The binder covers a patch of strand and adjoining loop on a PKD domain-containing protein from a Thermoplasmata archaeon. This surface mixes hydrophobic and polar side chains with exposed backbone, and the binder, a nanobody, meets it with its CDR2 and CDR3 loops.

Target sequence: MKVKARDTWGAASIWSESLNVTITDNTPPEVPEISGPAEGKPGSQYLYNLLTTDGQGQNIYYFVDWGDNTTTGWLGPYVSGTMIHVTHSWSEKGTYTIKAKAKDTFDAESDWGTLQVVMPTEYKFSLNGFLEHLLGMFPHMFPILRHLMGY

Starting nanobody: QVQLVESGGGLVQTGDSLRLSCAASGRTISNLVMGWFRQAPGKERELVAAIFPSGSITYYADFAKGRFTISRDNAKNMLYLRMSSLKPEDTAVYYCAASEADVINDSPGDWDYWGQGTQVTVSS

Structure prediction before any mutation:
């Protein structure tokens, strides 16, 4: 009997005189990394980066919840490990949490990755606010800067 | 469905500037994400810069930040890459590309339309 359930199991050679079938448990992609501006002006567009990998090398999809009652729906398919760049704008002032999850071609979903974004009433660059956000995103980097800021 | 033709490549010296152009025909690029890729000898094609349809949102690879500027002119159906402070490692074939997707994708395989490329060579 010839097995037709390939592509998922990598059994494309089953037409030969010998059959090797390897069944690997599927795992969801890793939780997406989200990066981009943590502050901005309401109404302006901003660019955000998404990155994840699938342990089986399958194509991945992203779902982004912008925290303003809008979502992207499922974006993809994309090659595992490829960075994708998306845009969004928030029309009103506020604090928003971007949430992103990924799934593989078997619909196994990751947990949510998050990034907090603030849209103040007026643009005001805060050096301390920027540095605190950077240090929070990279807890083991910038040791000199952490020392100076008391982290 | 869209034809892309690059121009403006050539041989330059380290520190020079160069402006690449990409002329599109067959359809307007006004709704396309546009980008520049490059391929150095023995290396994979890599994204240099990309620009959304409005022209107001851009992406740059780390090696291009501060040195390269992507722009588009939708009325003329043109894409541009201004390269400054060129280095020998910028030597590559540069490709104009377009995508119907609503995202910028670092993978060349997900871009829909390609030019034939223009050579940029930066001597020491």
């Amino acid at each position: 009997m010839k097995v037709k359930a390939r592509d998922t199991w990598g059994a494309a050679s089953i037409w030969s005189e010998s059959l090797n079938v390897t069944i690997t448990d599927n795992t969801p992609p890793e939780v997406p990394e989200i990066s981009g501006p943590a502050e901005g002006k309401p109404g302006s567009q901003y660019l955000y980066n998404l990155l994840t990998t699938d342990g089986q090398g399958q194509n991945i999809y992203y779902f982004v919840d912008w925290g303003d009652n809008t979502t992207t729906g499922w974006l993809g398919p994309y090659v595992s490990g490829t960075m994708i760049h998306v845009t969004h704008s928030w029309s009103e002032k506020g604090t928003y949490t971007i949430k992103a999850k990924a799934k593989d071609t078997f619909d196994a979903e990751s947990d949510w990755g998050t990034l907090q974004v603030v849209m103040p009433t007026e643009y005001k660059f805060s050096l301390n606010g920027f540095l605190e956000h950077l240090l929070g995103m990279f807890p083991h980097m910038f040791p000199i800067l952490r020392h100076l800021m008391g982290y | 469905q869209v034809q892309l033709v690059e121009s403006g490549g050539g041989l330059v010296q380290t520190g020079d500037s160069l402006r690449l152009s990409c002329a599109a025909s067959g359809r307007t690029i006004s709704n396309l994400v546009m980008g520049w890729f490059r391929q150095a000898p023995g290396k994979e094609r890599e994204l240099v810069a990309a620009i959304f349809p409005s022209g107001s949102i851009t992406y740059y690879a780390d090696f291009a930040k501060g040195r390269f500027t992507i722009s588009r002119d939708n009325a003329k159906n043109m894409l541009y890459l201004r390269m400054s402070s060129l280095k020998p490692e910028d030597t590559a074939v540069y490709y104009c590309a377009a995508s119907e997707a609503d995202v910028i994708n670092d993978s060349p395989g997900d871009w829909d339309y390609w030019g034939q490329g223009t050579q940029v060579t930066v001597s020491s």

Residues are numbered sequentially along each chain, not by an antibody scheme. All structures and outcomes here are computed; none is measured.

At the start, the binder's CDR2 residues F52, I57 and Y59 gather around target L47. In CDR3, V103 rests on target Y78, I84 and V86, while I104 and D106 form backbone-to-backbone hydrogen bonds with target H85 and M83, respectively. Each step makes swaps in the binder and compares the result with the parent, the best design so far.

## Step 1: Y59F/N105W

Y59 in CDR2 lies against target L47 and H85, and N105 in CDR3 touches target I84. With Y59F/N105W, the modelled interaction gets much weaker. The variant cannot be placed reliably on the target, so contacts offer no explanation. The missing hydroxyl or the bulky tryptophan could be responsible.

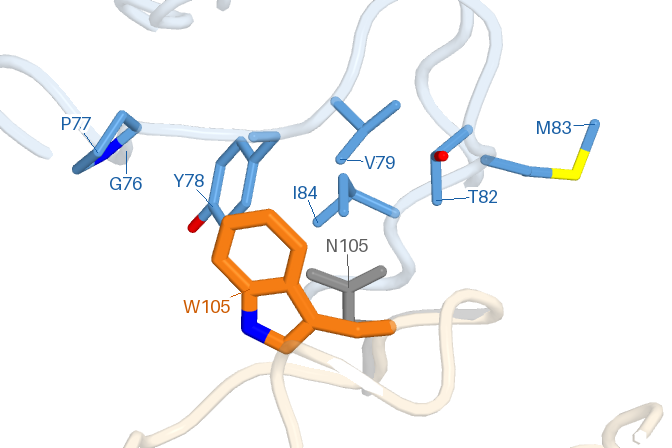
N105W laid onto the parent's pose near target Y78 and I84, with the old side chain gray, the new one orange and target residues blue. Only one of the repeated predictions is pictured each time, with dashes for its possible hydrogen bonds; the discussion ignores those that don't recur across predictions.

## Step 2: F52Y/V103L

F52 in CDR2 covers target L47 and T87, while V103 sits on target Y78, I84 and V86. Together, F52Y and V103L are predicted to be very harmful, and the binder's position is again uncertain. Both swaps enlarge a side chain, so crowding is plausible.

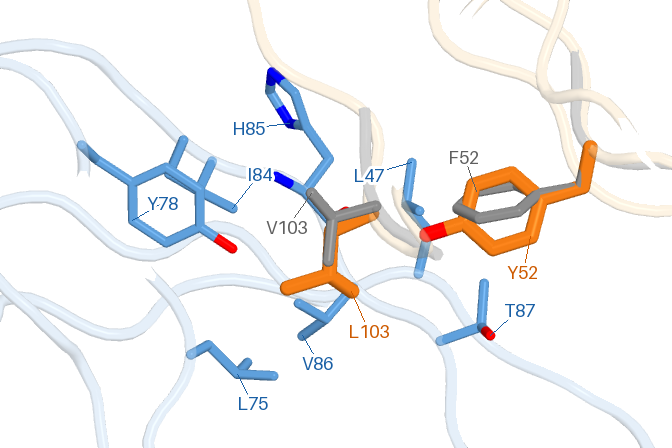
F52Y/V103L laid onto the parent's pose near target L47, I84, V86 and T87.

## Step 3: I57V/D110N

I57 touches target Q45, L47 and T87, whereas D110 in CDR3 only grazes target P77, Y78 and V79. The modelled interface improves with I57V/D110N, which becomes the parent.

V57 no longer reaches T87, and N110 hydrogen-bonds to the backbone of P77. F52 gains target V86, and V103 trades target Y78 for L75. An amide can donate a hydrogen bond to a backbone carbonyl where a charged aspartate cannot, which may explain the gain, although neither swap is tested alone.

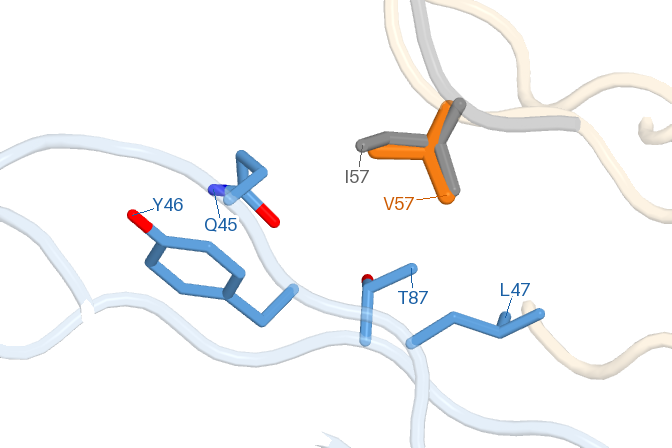
I57V beside target Q45, L47 and T87.

## Step 4: V57I/S107N

V57 contacts target Q45 and L47, and S107 in CDR3 rests on target T82. Predicted affinity falls with V57I/S107N. I57 recovers T87 and N107 adds target V79, but F52 loses target V86, and V103 gives up target L75 and I84 while regaining Y78. The new contacts may come at the cost of better hydrophobic packing elsewhere.

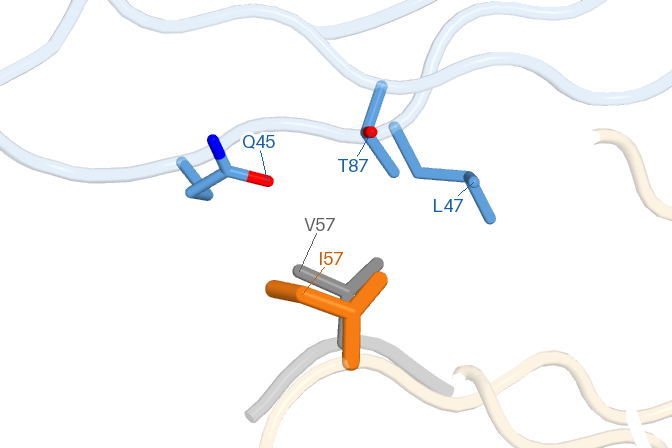
V57I beside target Q45, L47 and T87.

## Step 5: D106E

D106 pairs with the backbone of target M83, packs against that residue and hydrogen-bonds to target H85. D106E is expected to help, and is carried forward.

Glutamate keeps these interactions and also packs against H85. Its extra methylene probably lets the acid reach the histidine while laying more surface against it. Elsewhere, binder S54 and S56 gain hydrogen bonds to target Q45, V103 regains target Y78, and N105 leaves target I84.

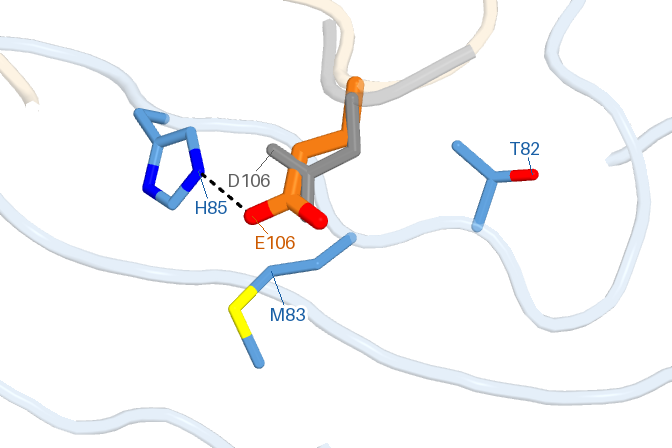
D106E with target M83 and H85.

## Step 6: V103S

V103 now nestles among target L75, Y78, I84 and V86. V103S makes the modelled interaction far weaker. Serine hydrogen-bonds to Y78 but loses the packing that valine supplied. Because this swap stands alone, it suggests that a polar contact is a poor substitute for covering this hydrophobic cluster.

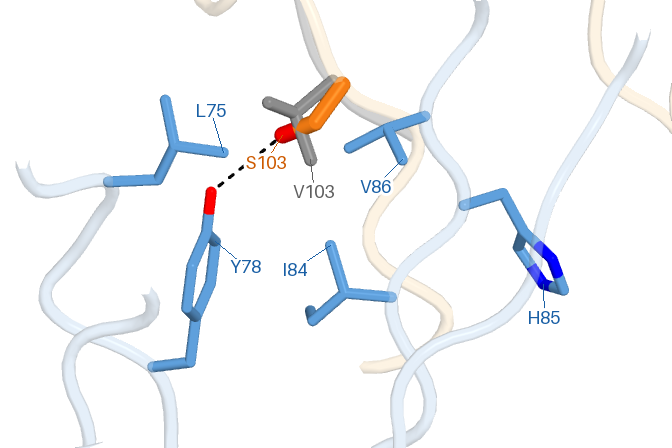
V103S among target L75, Y78, I84 and V86.

## Step 7: Y59V/V103M

Y59V removes the ring lying on target L47 and H85, and V103M puts a long, flexible side chain into the hydrophobic cluster. The modelled interface deteriorates sharply. V59 still touches L47 and H85, while M103 keeps target Y78 and I84 but misses L75 and V86. Shape may matter as well as hydrophobicity, though either swap could drive the loss.

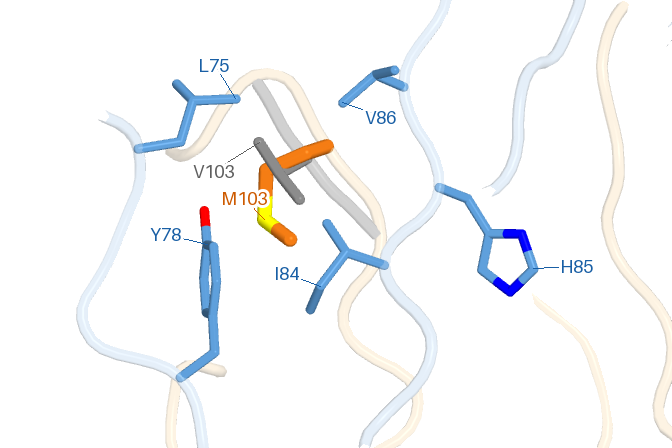
V103M among target L75, Y78, I84 and V86.

## Step 8: S107H

S107 touches only target T82. S107H is predicted to be harmless but no improvement, so the parent stays. Histidine adds target V79, while the hydrogen bonds from binder S54 and S56 to target Q45 disappear. Position 107 seems to have room for a ring without profiting from it.

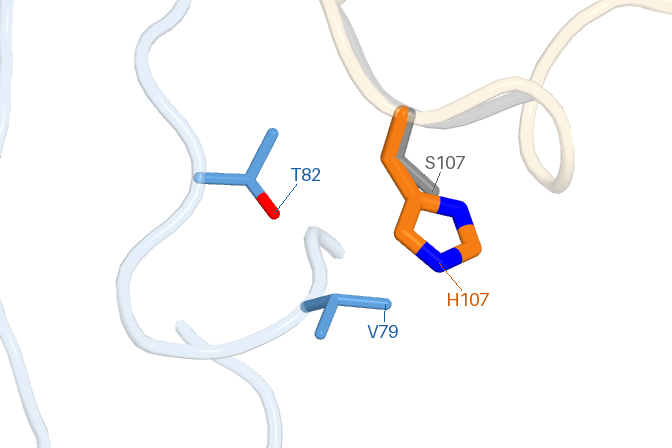
S107H next to target V79 and T82.

## Step 9: F52D

In the parent, F52 spans target L47, V86 and T87. Predicted affinity falls steeply with F52D. Aspartate loses this packing and merely brushes target Q45. The likely cost is uncovering a largely nonpolar surface and placing a charge beside it.

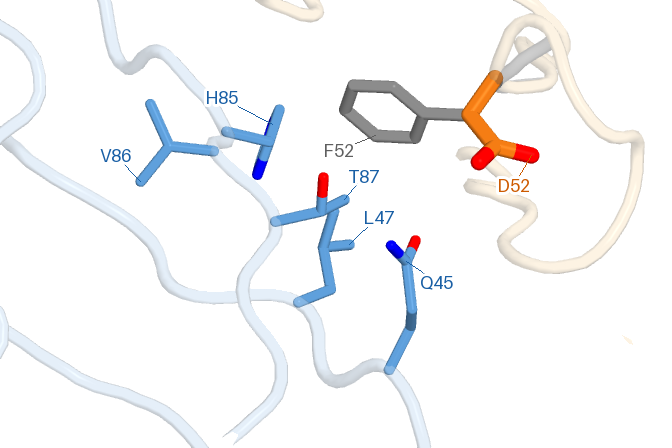
F52D near target Q45, L47, V86 and T87.

## Step 10: S56V/V103L

S56 in CDR2 hydrogen-bonds to target Q45, and V103 fills the cluster of target L75, Y78, I84 and V86. S56V/V103L is expected to hurt. V56 makes no lasting contact, and L103 touches the same residues as valine, but F52 loses target V86. Leucine may nudge its neighbors aside. The lost hydrogen bond is a less convincing cause, since step 8 tolerates its absence.

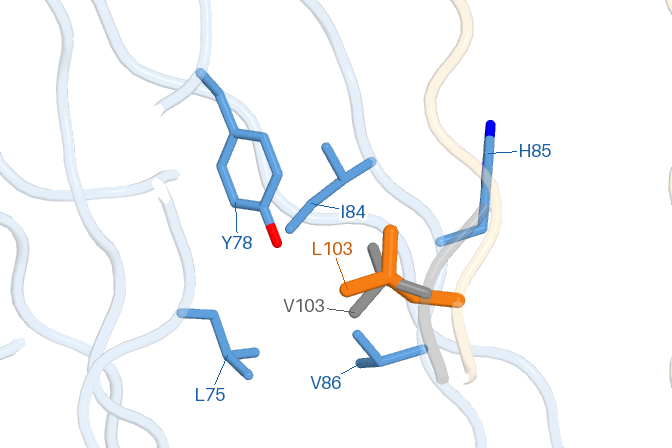
V103L among target L75, Y78, I84 and V86.

## Step 11: F52Y/Y59W

F52 and Y59 share target L47, with F52 also on V86 and T87 and Y59 on H85. When F52Y/Y59W enlarges both side chains, the modelled interaction becomes much weaker. Y52 hydrogen-bonds to the backbone of H85 but loses V86, and W59 keeps its packing and adds a hydrogen bond to H85. The contacts do not clearly explain so large a loss; burying the new polar groups may cost more than their bonds return.

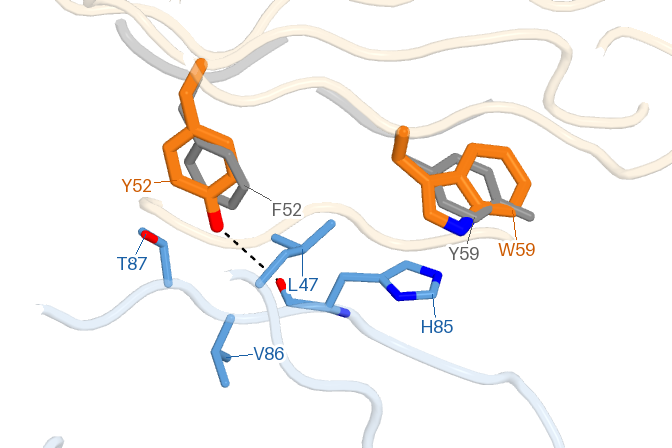
F52Y/Y59W over target L47, H85, V86 and T87.

## Step 12: V57I

V57, on target Q45 and L47, returns to isoleucine with no accompanying swap. Predicted affinity holds about level, and the parent is retained. I57 reaches target T87, while binder S54 and S56 lose their hydrogen bonds to Q45. This indifference hints that D110N matters more in step 3 and S107N in step 4, although those steps have different parents.

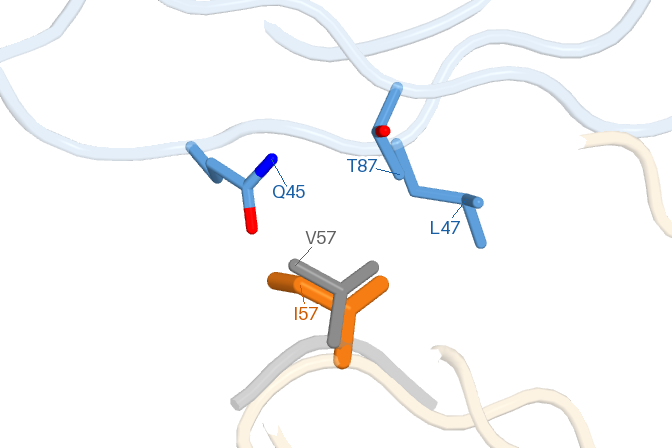
V57I against target Q45, L47 and T87.

## Step 13: F52S/N105V

F52 covers target L47, V86 and T87, and N105 now leans on target Y78. F52S/N105V is predicted to do severe harm. S52 has no persistent contact with the target, whereas V105 keeps Y78 and adds I84. Given step 9, removing the ring is the likelier cause, but N105V cannot be judged separately.

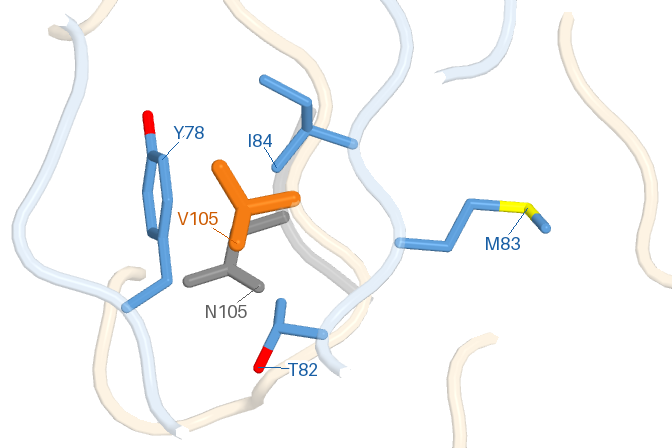
N105V near target Y78 and I84.

## Step 14: V57N

V57N puts a polar side chain where valine touches target Q45 and L47. The modelled interface is essentially as good as before, and the parent stands. N57 leaves L47, packs on Q45 and target T87, and hydrogen-bonds to the backbone of Q45. This partly polar site apparently accepts either kind of chemistry.

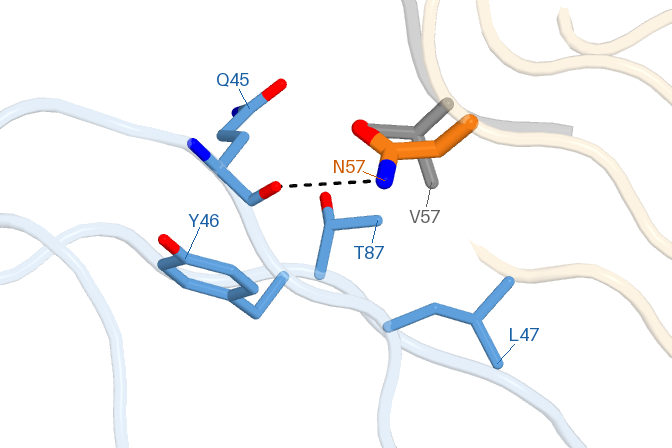
V57N beside target Q45, L47 and T87.

## Step 15: V57I/N105A

V57 contacts target Q45 and L47, and N105 contacts target Y78. With V57I/N105A, the modelled interaction gets stronger, and this variant becomes the parent.

I57 adds target T87 and A105 stays on Y78, although V103 loses Y78 and the serine hydrogen bonds to Q45 vanish. V57I alone changes little in the same parent, so the gain points to N105A, by itself or in combination. The contacts do not show why; perhaps a methyl group suits the tyrosine ring better than an amide does.

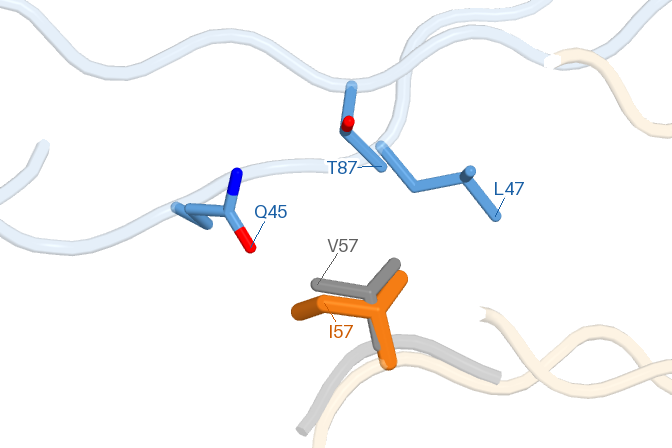
V57I alongside target Q45, L47 and T87.

## Step 16: Y59H/V103N

Y59 lies on target L47 and H85, and V103 on target L75, I84 and V86. The modelled interface deteriorates with Y59H/V103N. H59 hydrogen-bonds to H85 but loses L47, and N103 exchanges its hydrophobic packing for a hydrogen bond to target Y78. Both swaps uncover nonpolar surface, a plausible cost that echoes step 6.

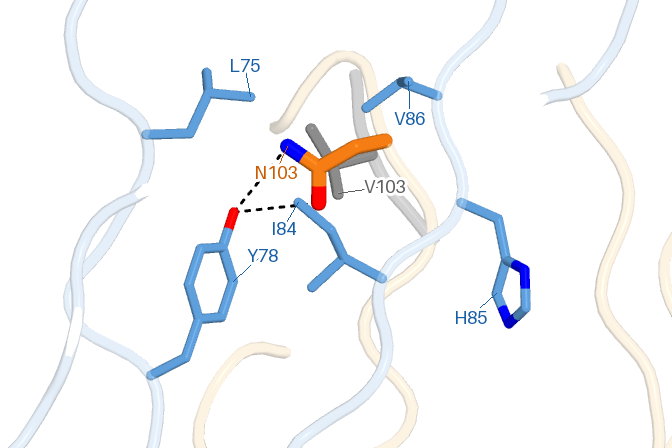
V103N among target L75, Y78, I84 and V86.

## Step 17: E106D/N110Y

E106 engages target M83 and H85, while N110 hydrogen-bonds to the backbone of target P77 and touches Y78. E106D/N110Y is expected to hurt badly. D106 keeps its hydrogen bonds but no longer packs against H85. Y110 lies across target P77, Y78 and V79, bonding to the backbone of V79 instead of P77. Reversing the gain of step 5 probably contributes, and the tyrosine may add to the loss.

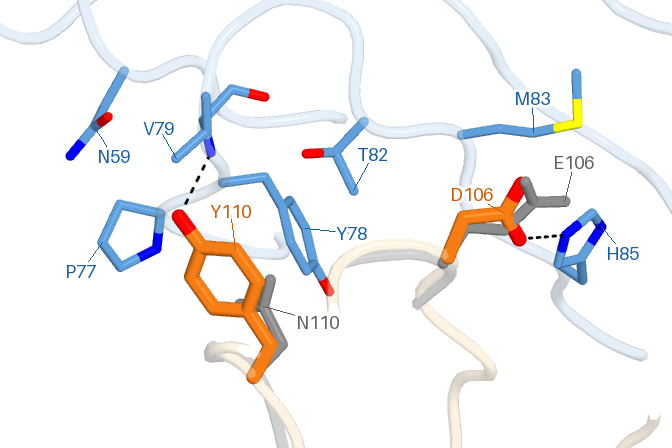
E106D/N110Y with target P77, Y78, V79, M83 and H85.

## What the target wants

The best design comes from step 15. It carries N105A/D106E/D110N, with position 57 back at isoleucine. Its predicted affinity is far above that of the start, and its interface is modelled with confidence.

Final nanobody: QVQLVESGGGLVQTGDSLRLSCAASGRTISNLVMGWFRQAPGKERELVAAIFPSGSITYYADFAKGRFTISRDNAKNMLYLRMSSLKPEDTAVYYCAASEADVIAESPGNWDYWGQGTQVTVSS

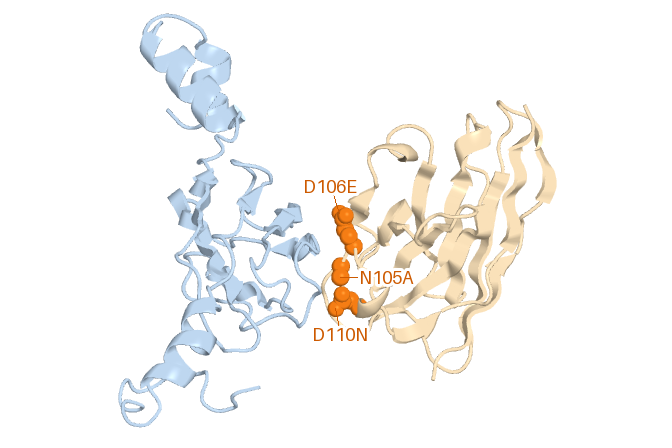
The final complex, with the target pale blue, the binder pale orange and side chains that differ from the start as orange spheres.

The predictions favor a binder that pairs its CDR3 backbone, at I104 and E106, with target H85 and M83, and covers the hydrophobic surface on either side. Binder position 52 suits phenylalanine over target L47 and T87, and position 103 suits a compact valine against target L75, I84 and V86. Tyrosine remains the choice at 59, though its replacements are only tested alongside other swaps.

Glutamate is favored over aspartate at binder position 106, where it both packs against and hydrogen-bonds to target H85. With less direct evidence, the predictions also favor a small alanine at 105 beside target Y78, and asparagine at 110 for the backbone of target P77. Position 57 accepts valine, isoleucine or asparagine, and 107 accepts serine or histidine.

The main thing to avoid is a small polar or charged side chain at 52 or 103. Larger residues there also appear only in variants predicted to bind more weakly, and on this surface an added hydrogen bond is not expected to make up for lost hydrophobic packing at these positions.